The target, a transcriptional repressor from a Bacillota bacterium: MAKTRNTKQRQLILDELRSTKSHPCAEWLYQRVKAKMPNISLGTVYRNLAVLKEQEIIQELPRAGSQSRYDSNPNPHYHFFCLECGRIDDIEEPYLEKVNSEITGKLTEYVVLGHFTEFYGLCPQCKKSK

The starting design, a 75-residue minibinder: GPDFKIYNILFFLDKNGRLWVYASDAITGRPLFPPLPYDEFLRRYFDDDDDDEEMRFLKAQVKERGERYRRRLNR

Predicted structure:
């Protein structure tokens, strides 16, 4: 066969993830995909997300004590994490690659592979409800 | 109310190609842990019973990124 059933399932999962900027959990993706492929299981969704992550097509945003979220952009970029509701927003600033190269230039014995800046606080909705 | 927190995480290679990690509080400049080989971070610092939820979350982000770099370096 030119494509397997798993390849079609995986592509649909990826398409649904790419359709949003909301950083959804696997259960949200499952409901979206199930509407189009009713026989899909939640376990199949998790398995395909693991494949996509291993291939670096997507990234996982893990959380202690709750479900991981998923991001269709595997490239470095910045996130804001709400400590109250778990909302994850992209920060619309370009990734500052120059930081990596400037630090490498100052460290004669080391090469910087990447930096990540993690922002934590209350999202606008949670801040208003206080 | 809840504090606003900003953490910087840096991954780098030493001259022998060993993967290292460092994290700091971007506001105070204080390191969260000393610069460590990534495998030492996993072995000695990752599972700490004294971590609050925020620190556990940060360490999970560190591990996710670190495993990605480790896979790339082993290709």
């Amino acid at each position: 066969m030119a494509k397997t059933r798993n390849t079609k399932q995986r592509q649909l999962i990826l398409d649904e993830l790419r359709s949003t900027k909301s950083h959804p959990c696997a259960e949200w993706l499952y409901q979206r995909v199930k509407a189009k492929m009713p026989n899909i299981s939640l376990g199949t969704v998790y398995r395909n997300l693991a494949v996509l992550k291993e291939q670096e097509i997507i990234q996982e945003l893990p959380r202690a004590g709750s479900q991981s979220r998923y991001d269709s952009n595997p490239n470095p970029h910045y996130h804001f994490f709400c400590l109250e509701c778990g909302r994850i927003d992209d920060i619309e600033e370009p990734y500052l690659e120059k930081v990596n190269s400037e630090i490498t230039g100052k460290l004669t014995e080391y090469v910087v592979l990447g930096h990540f800046t993690e922002f934590y606080g209350l999202c606008p909705q949670c801040k208003k409800s206080k | 109310g809840p504090d606003f927190k900003i953490y910087n995480i840096l991954f780098f290679l030493d001259k022998n190609g060993r993967l290292w990690v460092y994290a700091s509080d971007a506001i105070t400049g204080r390191p969260l842990f000393p610069p460590l080989p990534y495998d030492e971070f996993l072995r000695r610092y990752f599972d700490d019973d004294d971590d609050d939820e925020e620190m556990r979350f940060l360490k999970a982000q560190v591990k996710e990124r670190g495993e990605r770099y480790r896979r790339r370096l082993n290709r």

The site centers on an exposed strand edge spanning target Y110 to G121. The binder's strand 1 pairs with it through backbone hydrogen bonds, while its helix 2 covers the neighboring surface around target P62, F81, F116 and E118. None of these binders has been made or assayed, so all structures and binding effects are predictions. Each round makes one or more replacements in the running best, initially the starting design.

Binder E64, in helix 2, rests on target P62 and forms a salt bridge with target K53, close to the like charge of target E60. Might the E64S variant be expected to bind more poorly?

Yes, poorer binding is expected, and E64 stays. Serine keeps the P62 contact and hydrogen-bonds to the E60 backbone, but loses the salt bridge. Attraction to K53 probably outweighs repulsion from E60.

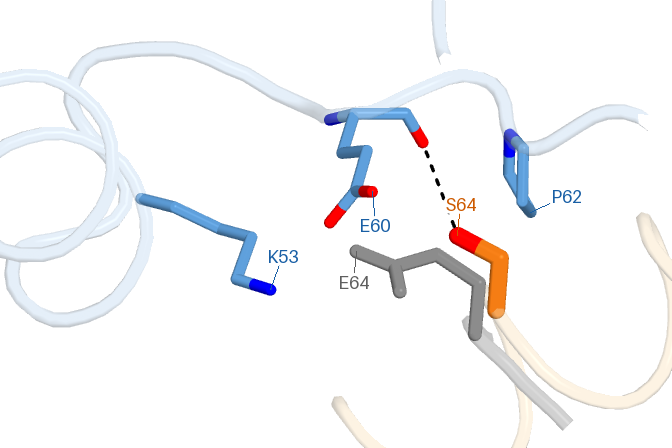
Binder E64S, with the old side chain in gray, the new one in orange, and target K53, E60 and P62 in blue. Dashes in these pictures mark polar contacts in a single prediction; the text counts only contacts that most of the models share.

Binder L58, also in helix 2, lies against target E118. Is L58I expected to be affinity-enhancing or affinity-reducing?

It is expected to be reducing, so leucine is kept. Isoleucine touches target Y120 instead. It branches closer to the backbone, which may suit this helical position less well despite its equal size.

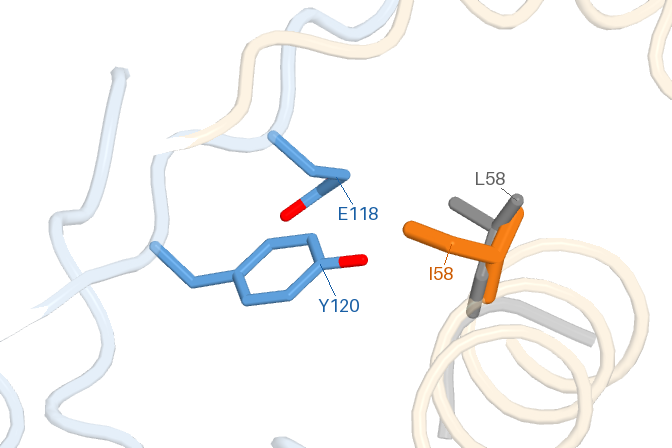
Binder L58I beside target E118 and Y120.

L58Y puts an aromatic ring in place of that same binder leucine beside target E118. Would swapping the running best for this variant improve predicted binding?

No, it is a large predicted setback and is dropped. The variant cannot be placed reliably on the target, so its contacts are unknown. Together with isoleucine, it suggests that leucine's particular shape matters here.

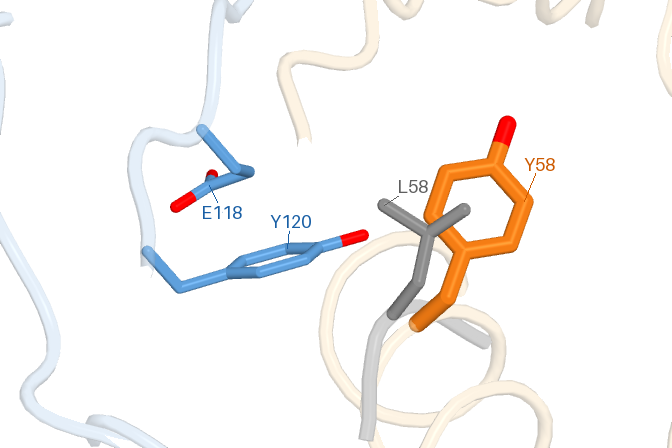
Binder L58Y with target E118 and Y120.

Binder F57, in helix 2, contacts target P62, R63, F81 and Y120. Might the F57Q variant be expected to bind more poorly?

No; it should bind better, and it becomes the running best. Glutamine still meets R63 and Y120 and adds hydrogen bonds to the backbone of target P62 and A64. An amide can satisfy this loop's exposed backbone as a phenyl ring cannot, which likely explains the gain. Elsewhere, binder K15 gains a salt bridge with target E109.

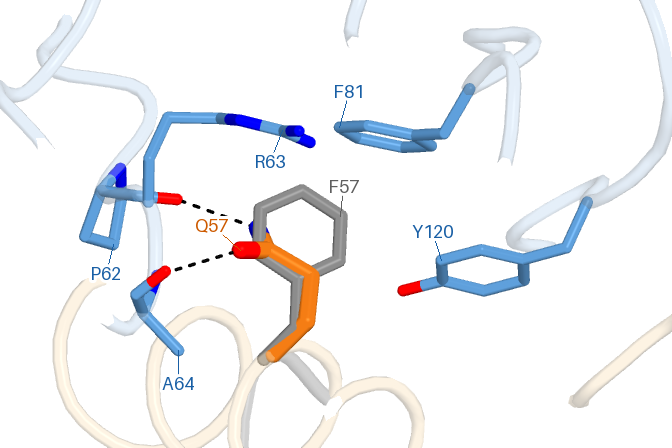
Binder F57Q among target P62, R63, A64, F81 and Y120.

In strand 1, binder K5 pairs with the backbone of target Y120, binder N8 hydrogen-bonds to target T117, and binder L13 pairs with target V111 while touching target L113. In helix 2, binder R68 forms a salt bridge with target E56 and bonds to the backbone of target P74. Is K5F+N8Q+L13Y+R68W expected to raise or lower affinity?

It is expected to lower it greatly, and none of the replacements is kept. No dependable bound structure emerges, and the loss cannot be assigned to any one change.

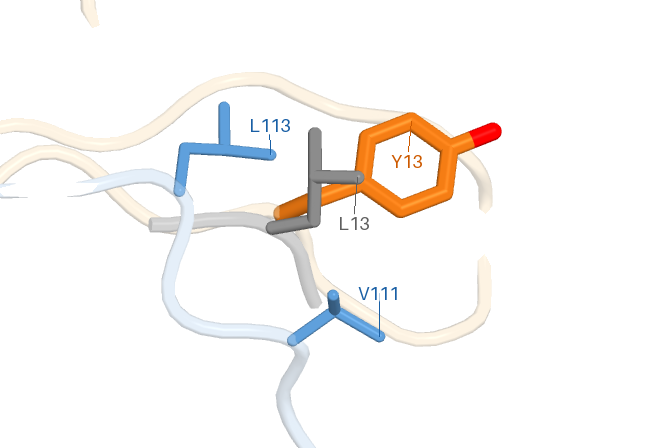
Binder L13Y, one of this round's replacements, with target V111 and L113.

Binder R56, in helix 2, only grazes target A64. Would moving to R56N improve modelled binding?

No, it is a lateral change in the prediction, and R56 remains. Asparagine likewise just brushes A64, while binder E54 loses contact with target L83. The position seems too peripheral for this replacement to matter.

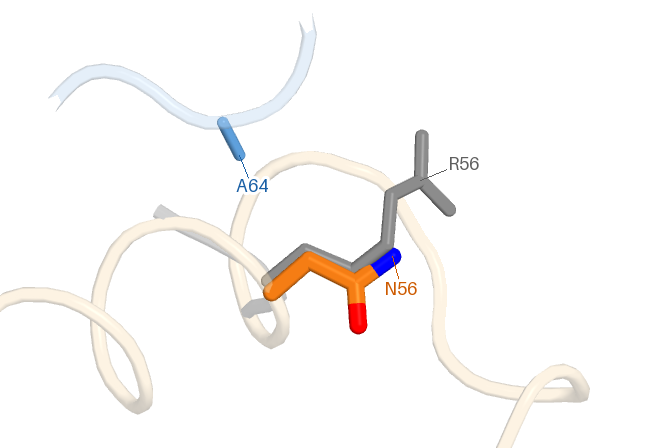
Binder R56N near target A64.

Binder Y7, in strand 1, pairs with the backbone of target E118 and leans on target Y120. Might Y7R be expected to weaken binding?

No; binding should be similar, and Y7 stays. Arginine preserves both contacts, its long side chain plausibly standing in for the ring. Binder Y69 gains a hydrogen bond to the backbone of target L113, perhaps offsetting lost salt bridges from binder K15 and R65 and lost packing from binder L58.

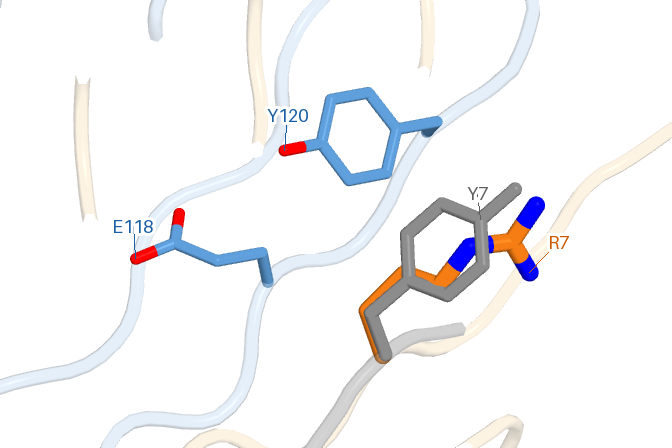
Binder Y7R alongside target E118 and Y120.

Binder E64 still bridges to target K53 and touches target E60 and P62. Is E64Y expected to enhance or reduce affinity?

A large reduction is expected, so glutamate is retained. Tyrosine touches the same residues and bonds to the E60 backbone, but the salt bridge disappears, as it does with serine. Binder F12, A60 and R68 also lose contacts, suggesting that the ring's bulk adds to the cost of the missing charge.

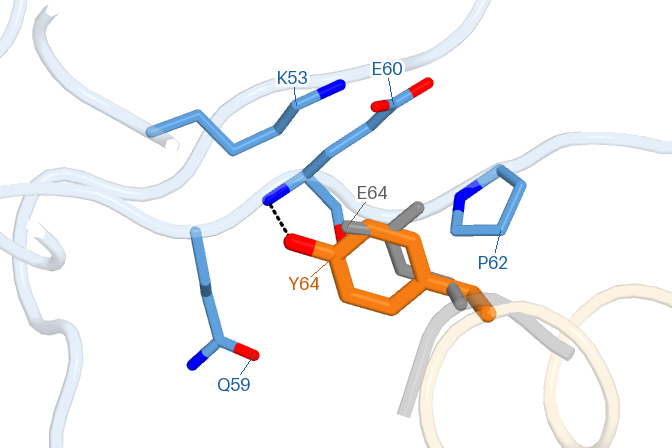
Binder E64Y with target K53, Q59, E60 and P62.

Binder R65, in helix 2, lies on target F116 and forms a salt bridge with target E118. Would the R65I variant be predicted to improve on the running best?

No, it comes out about level and is not adopted. Isoleucine keeps the F116 contact without the salt bridge. Binder Y69 gains its bond to target L113, while binder L10, E54 and Q61 lose contacts. The charge at binder position 65 appears dispensable.

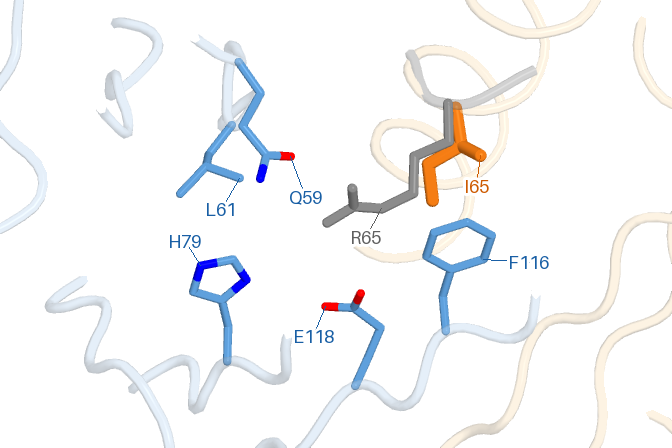
Binder R65I among target Q59, L61, H79, F116 and E118.

Binder F4, in the loop before strand 1, makes only glancing contact with target Y120 and G121. Might the F4R variant be expected to bind more poorly?

Yes, far poorer binding is expected, and the variant is discarded. Arginine still skims Y120. Binder F12 loses target V112 and binder K15 loses its salt bridge, though binder Y69 gains a hydrogen bond. These shifts do not readily explain so large a drop.

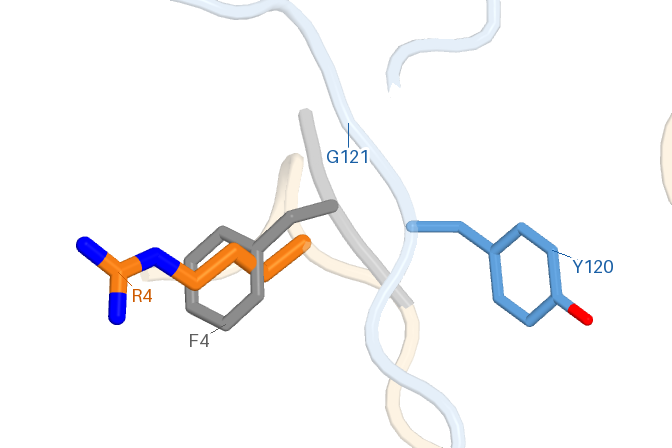
Binder F4R near target Y120 and G121.

Along strand 1, binder Y7 meets target E118 and Y120, binder L13 meets target V111 and L113, and binder D14 touches target Y110. In helix 2, binder E64 holds its salt bridge with target K53. Is Y7K+L13F+D14W+E64D expected to be affinity-enhancing or affinity-reducing?

It is expected to be strongly reducing, leaving the running best unchanged. The bound arrangement is too uncertain to interpret. Larger rings might crowd the strand, or the shorter aspartate might fall short of K53, but this round isolates neither effect.

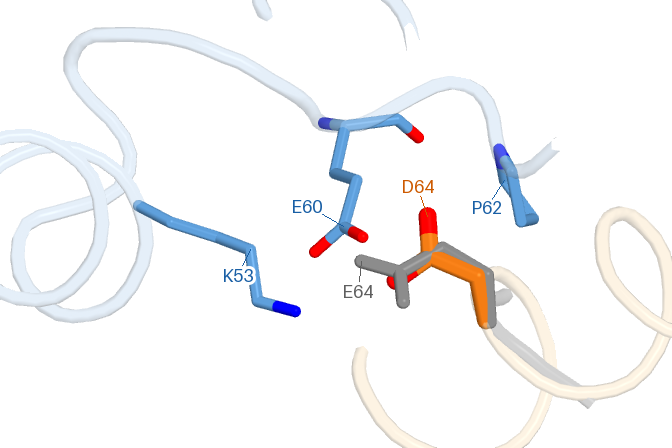
Binder E64D, with the variant overlaid on the earlier design's pose, beside target K53, E60 and P62.

Binder I9, midway along strand 1, pairs with the backbone of target F116 and touches target E118. Would exchanging the running best for the I9Y variant improve predicted binding?

Yes, an improvement is predicted, and I9Y is carried forward. Tyrosine keeps the backbone pairing, lies against both F116 and E118, and hydrogen-bonds to E118. Binder Q61 and Y69 also gain hydrogen bonds, while binder L10, K15 and L58 lose contacts. The ring probably covers this face of the target strand more fully.

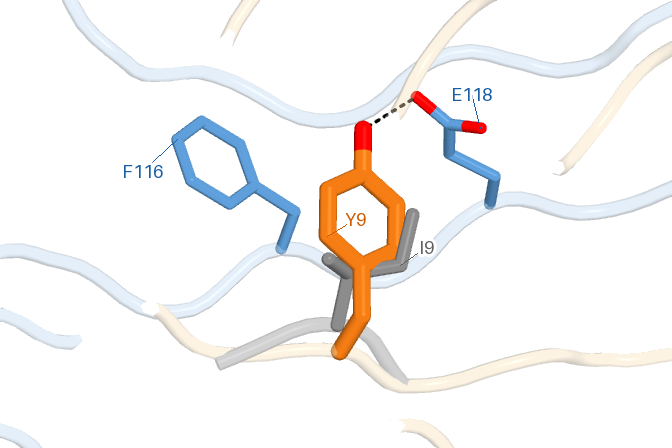
Binder I9Y with target F116 and E118.

Next along the strand, binder L10 sits against target H115. Might the L10H variant be expected to bind less well?

Yes, much weaker binding is expected, so L10 stays. There is no trustworthy model of the complex to show why. One possibility is that a polar, rigid ring fits poorly where leucine supplies a nonpolar surface.

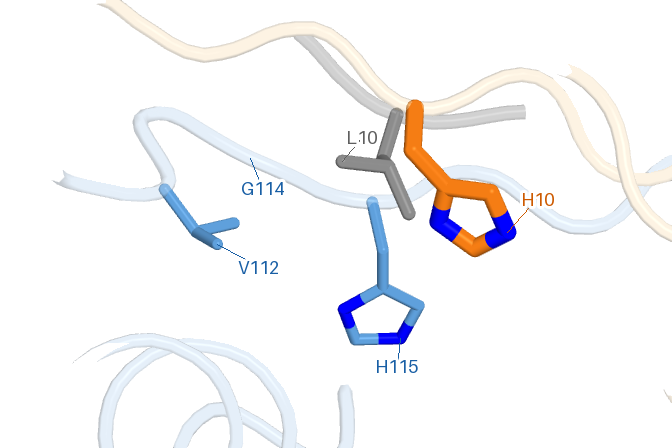
Binder L10H, superimposed on the earlier design's pose, with target V112, G114 and H115.

Binder Y9 now covers target F116 and E118 and hydrogen-bonds to the latter. Is Y9F, which removes the hydroxyl, expected to raise or lower affinity?

It is expected to do neither, and Y9 is retained. Phenylalanine keeps the packing and backbone pairing without the side-chain bond to E118, and some polar contacts shift elsewhere. This suggests that the ring, more than the hydroxyl, accounts for tyrosine's advantage over isoleucine.

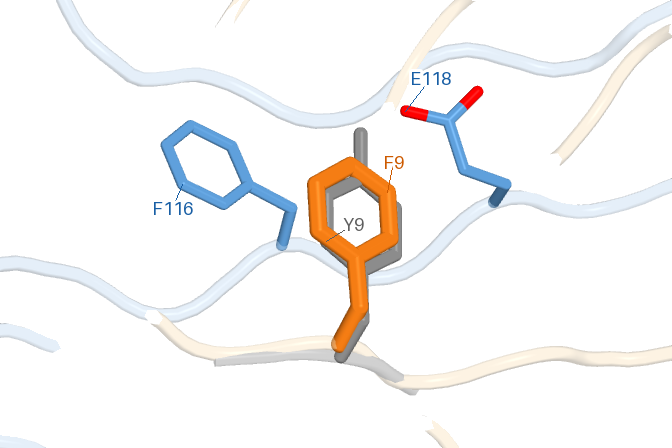
Binder Y9F beside target F116 and E118.

Binder F4 skims target Y120 and G121 from its loop, and binder F12, in strand 1, touches target Y110 and V112. In helix 2, binder Q61 contacts target P62 and F81 and bonds to target E118, while binder R65 engages target Q59, F116 and E118. Would F4I+F12I+Q61S+R65Q improve computed binding?

Yes, it is a computed improvement and becomes the running best. Binder I4 grazes target Y120, and binder I12 retains target Y110 alone. Binder S61 keeps the hydrogen bond to target E118, and binder Q65 stays on target F116 without a salt bridge. Binder K5 and K15 gain contacts, including the salt bridge to target E109, while binder Y9, F11 and R68 lose some. No single replacement can be credited, and the contacts offer no clear explanation.

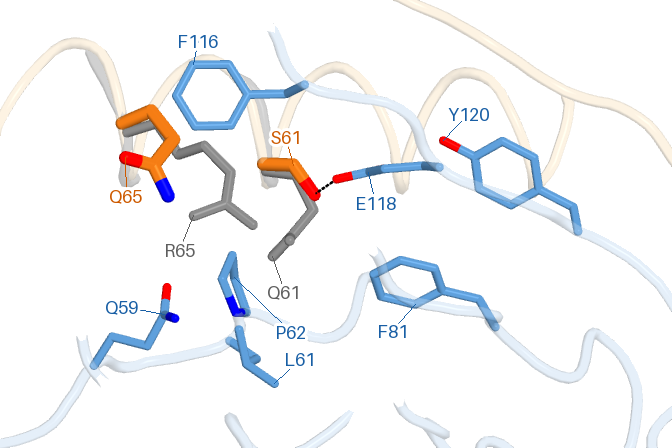
Binder Q61S+R65Q among target Q59, P62, F81, F116 and E118.

Binder F11, in strand 1, pairs with the backbone of target L113 and G114. Might the F11L variant be expected to bind more poorly?

No; binding should be similar, and F11 stays. Leucine maintains the pairing and touches target F116. Binder L10 gains contact with target I103, while binder Y9 loses target E118. Backbone bonding may matter more here than the choice between these nonpolar side chains.

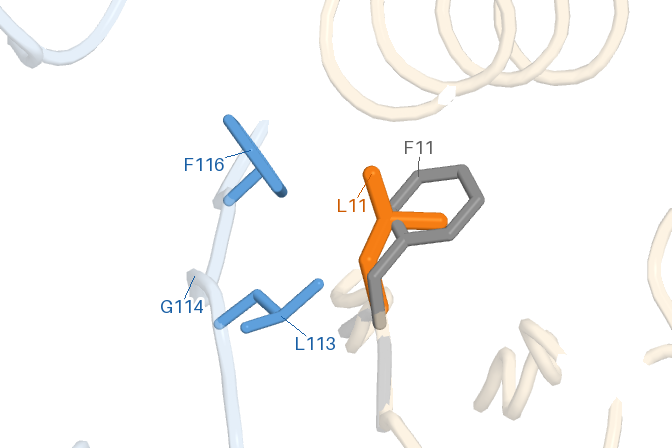
Binder F11L with target L113, G114 and F116.

The best design overall carries F4I+I9Y+F12I+F57Q+Q61S+R65Q. It is predicted to bind far better than the start, and its interface is modelled with confidence.

Its sequence: GPDIKIYNYLFILDKNGRLWVYASDAITGRPLFPPLPYDEFLRRYFDDDDDDEEMRQLKASVKEQGERYRRRLNR

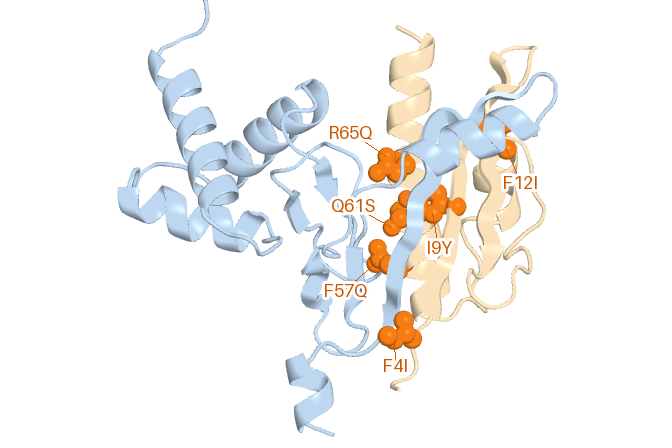
The whole final complex, with the target in pale blue, the binder in pale orange, and side chains that differ from the start as orange spheres.

The predictions favor a binder whose positions 5 to 15 pair, backbone to backbone, with the target from Y120 back to E109. Along this stretch they favor an aromatic ring at binder position 9, over target F116 and E118, and leucine over histidine at binder position 10. The binder tolerates arginine at 7 and leucine at 11, both of which preserve the pairing.

In helix 2, they favor glutamine at binder position 57 to bond with the backbone of target P62 and A64, leucine at 58, and glutamate at 64 facing target K53. Binder position 65 can be uncharged while still covering target F116. Serine at 61, bonded to target E118, is supported only as part of a combination, as are the isoleucines at 4 and 12.

The binder replacements to avoid, according to the predictions, are arginine at 4, histidine at 10, isoleucine or tyrosine at 58, and serine or tyrosine at 64, where a new hydrogen bond does not appear to repay the lost salt bridge.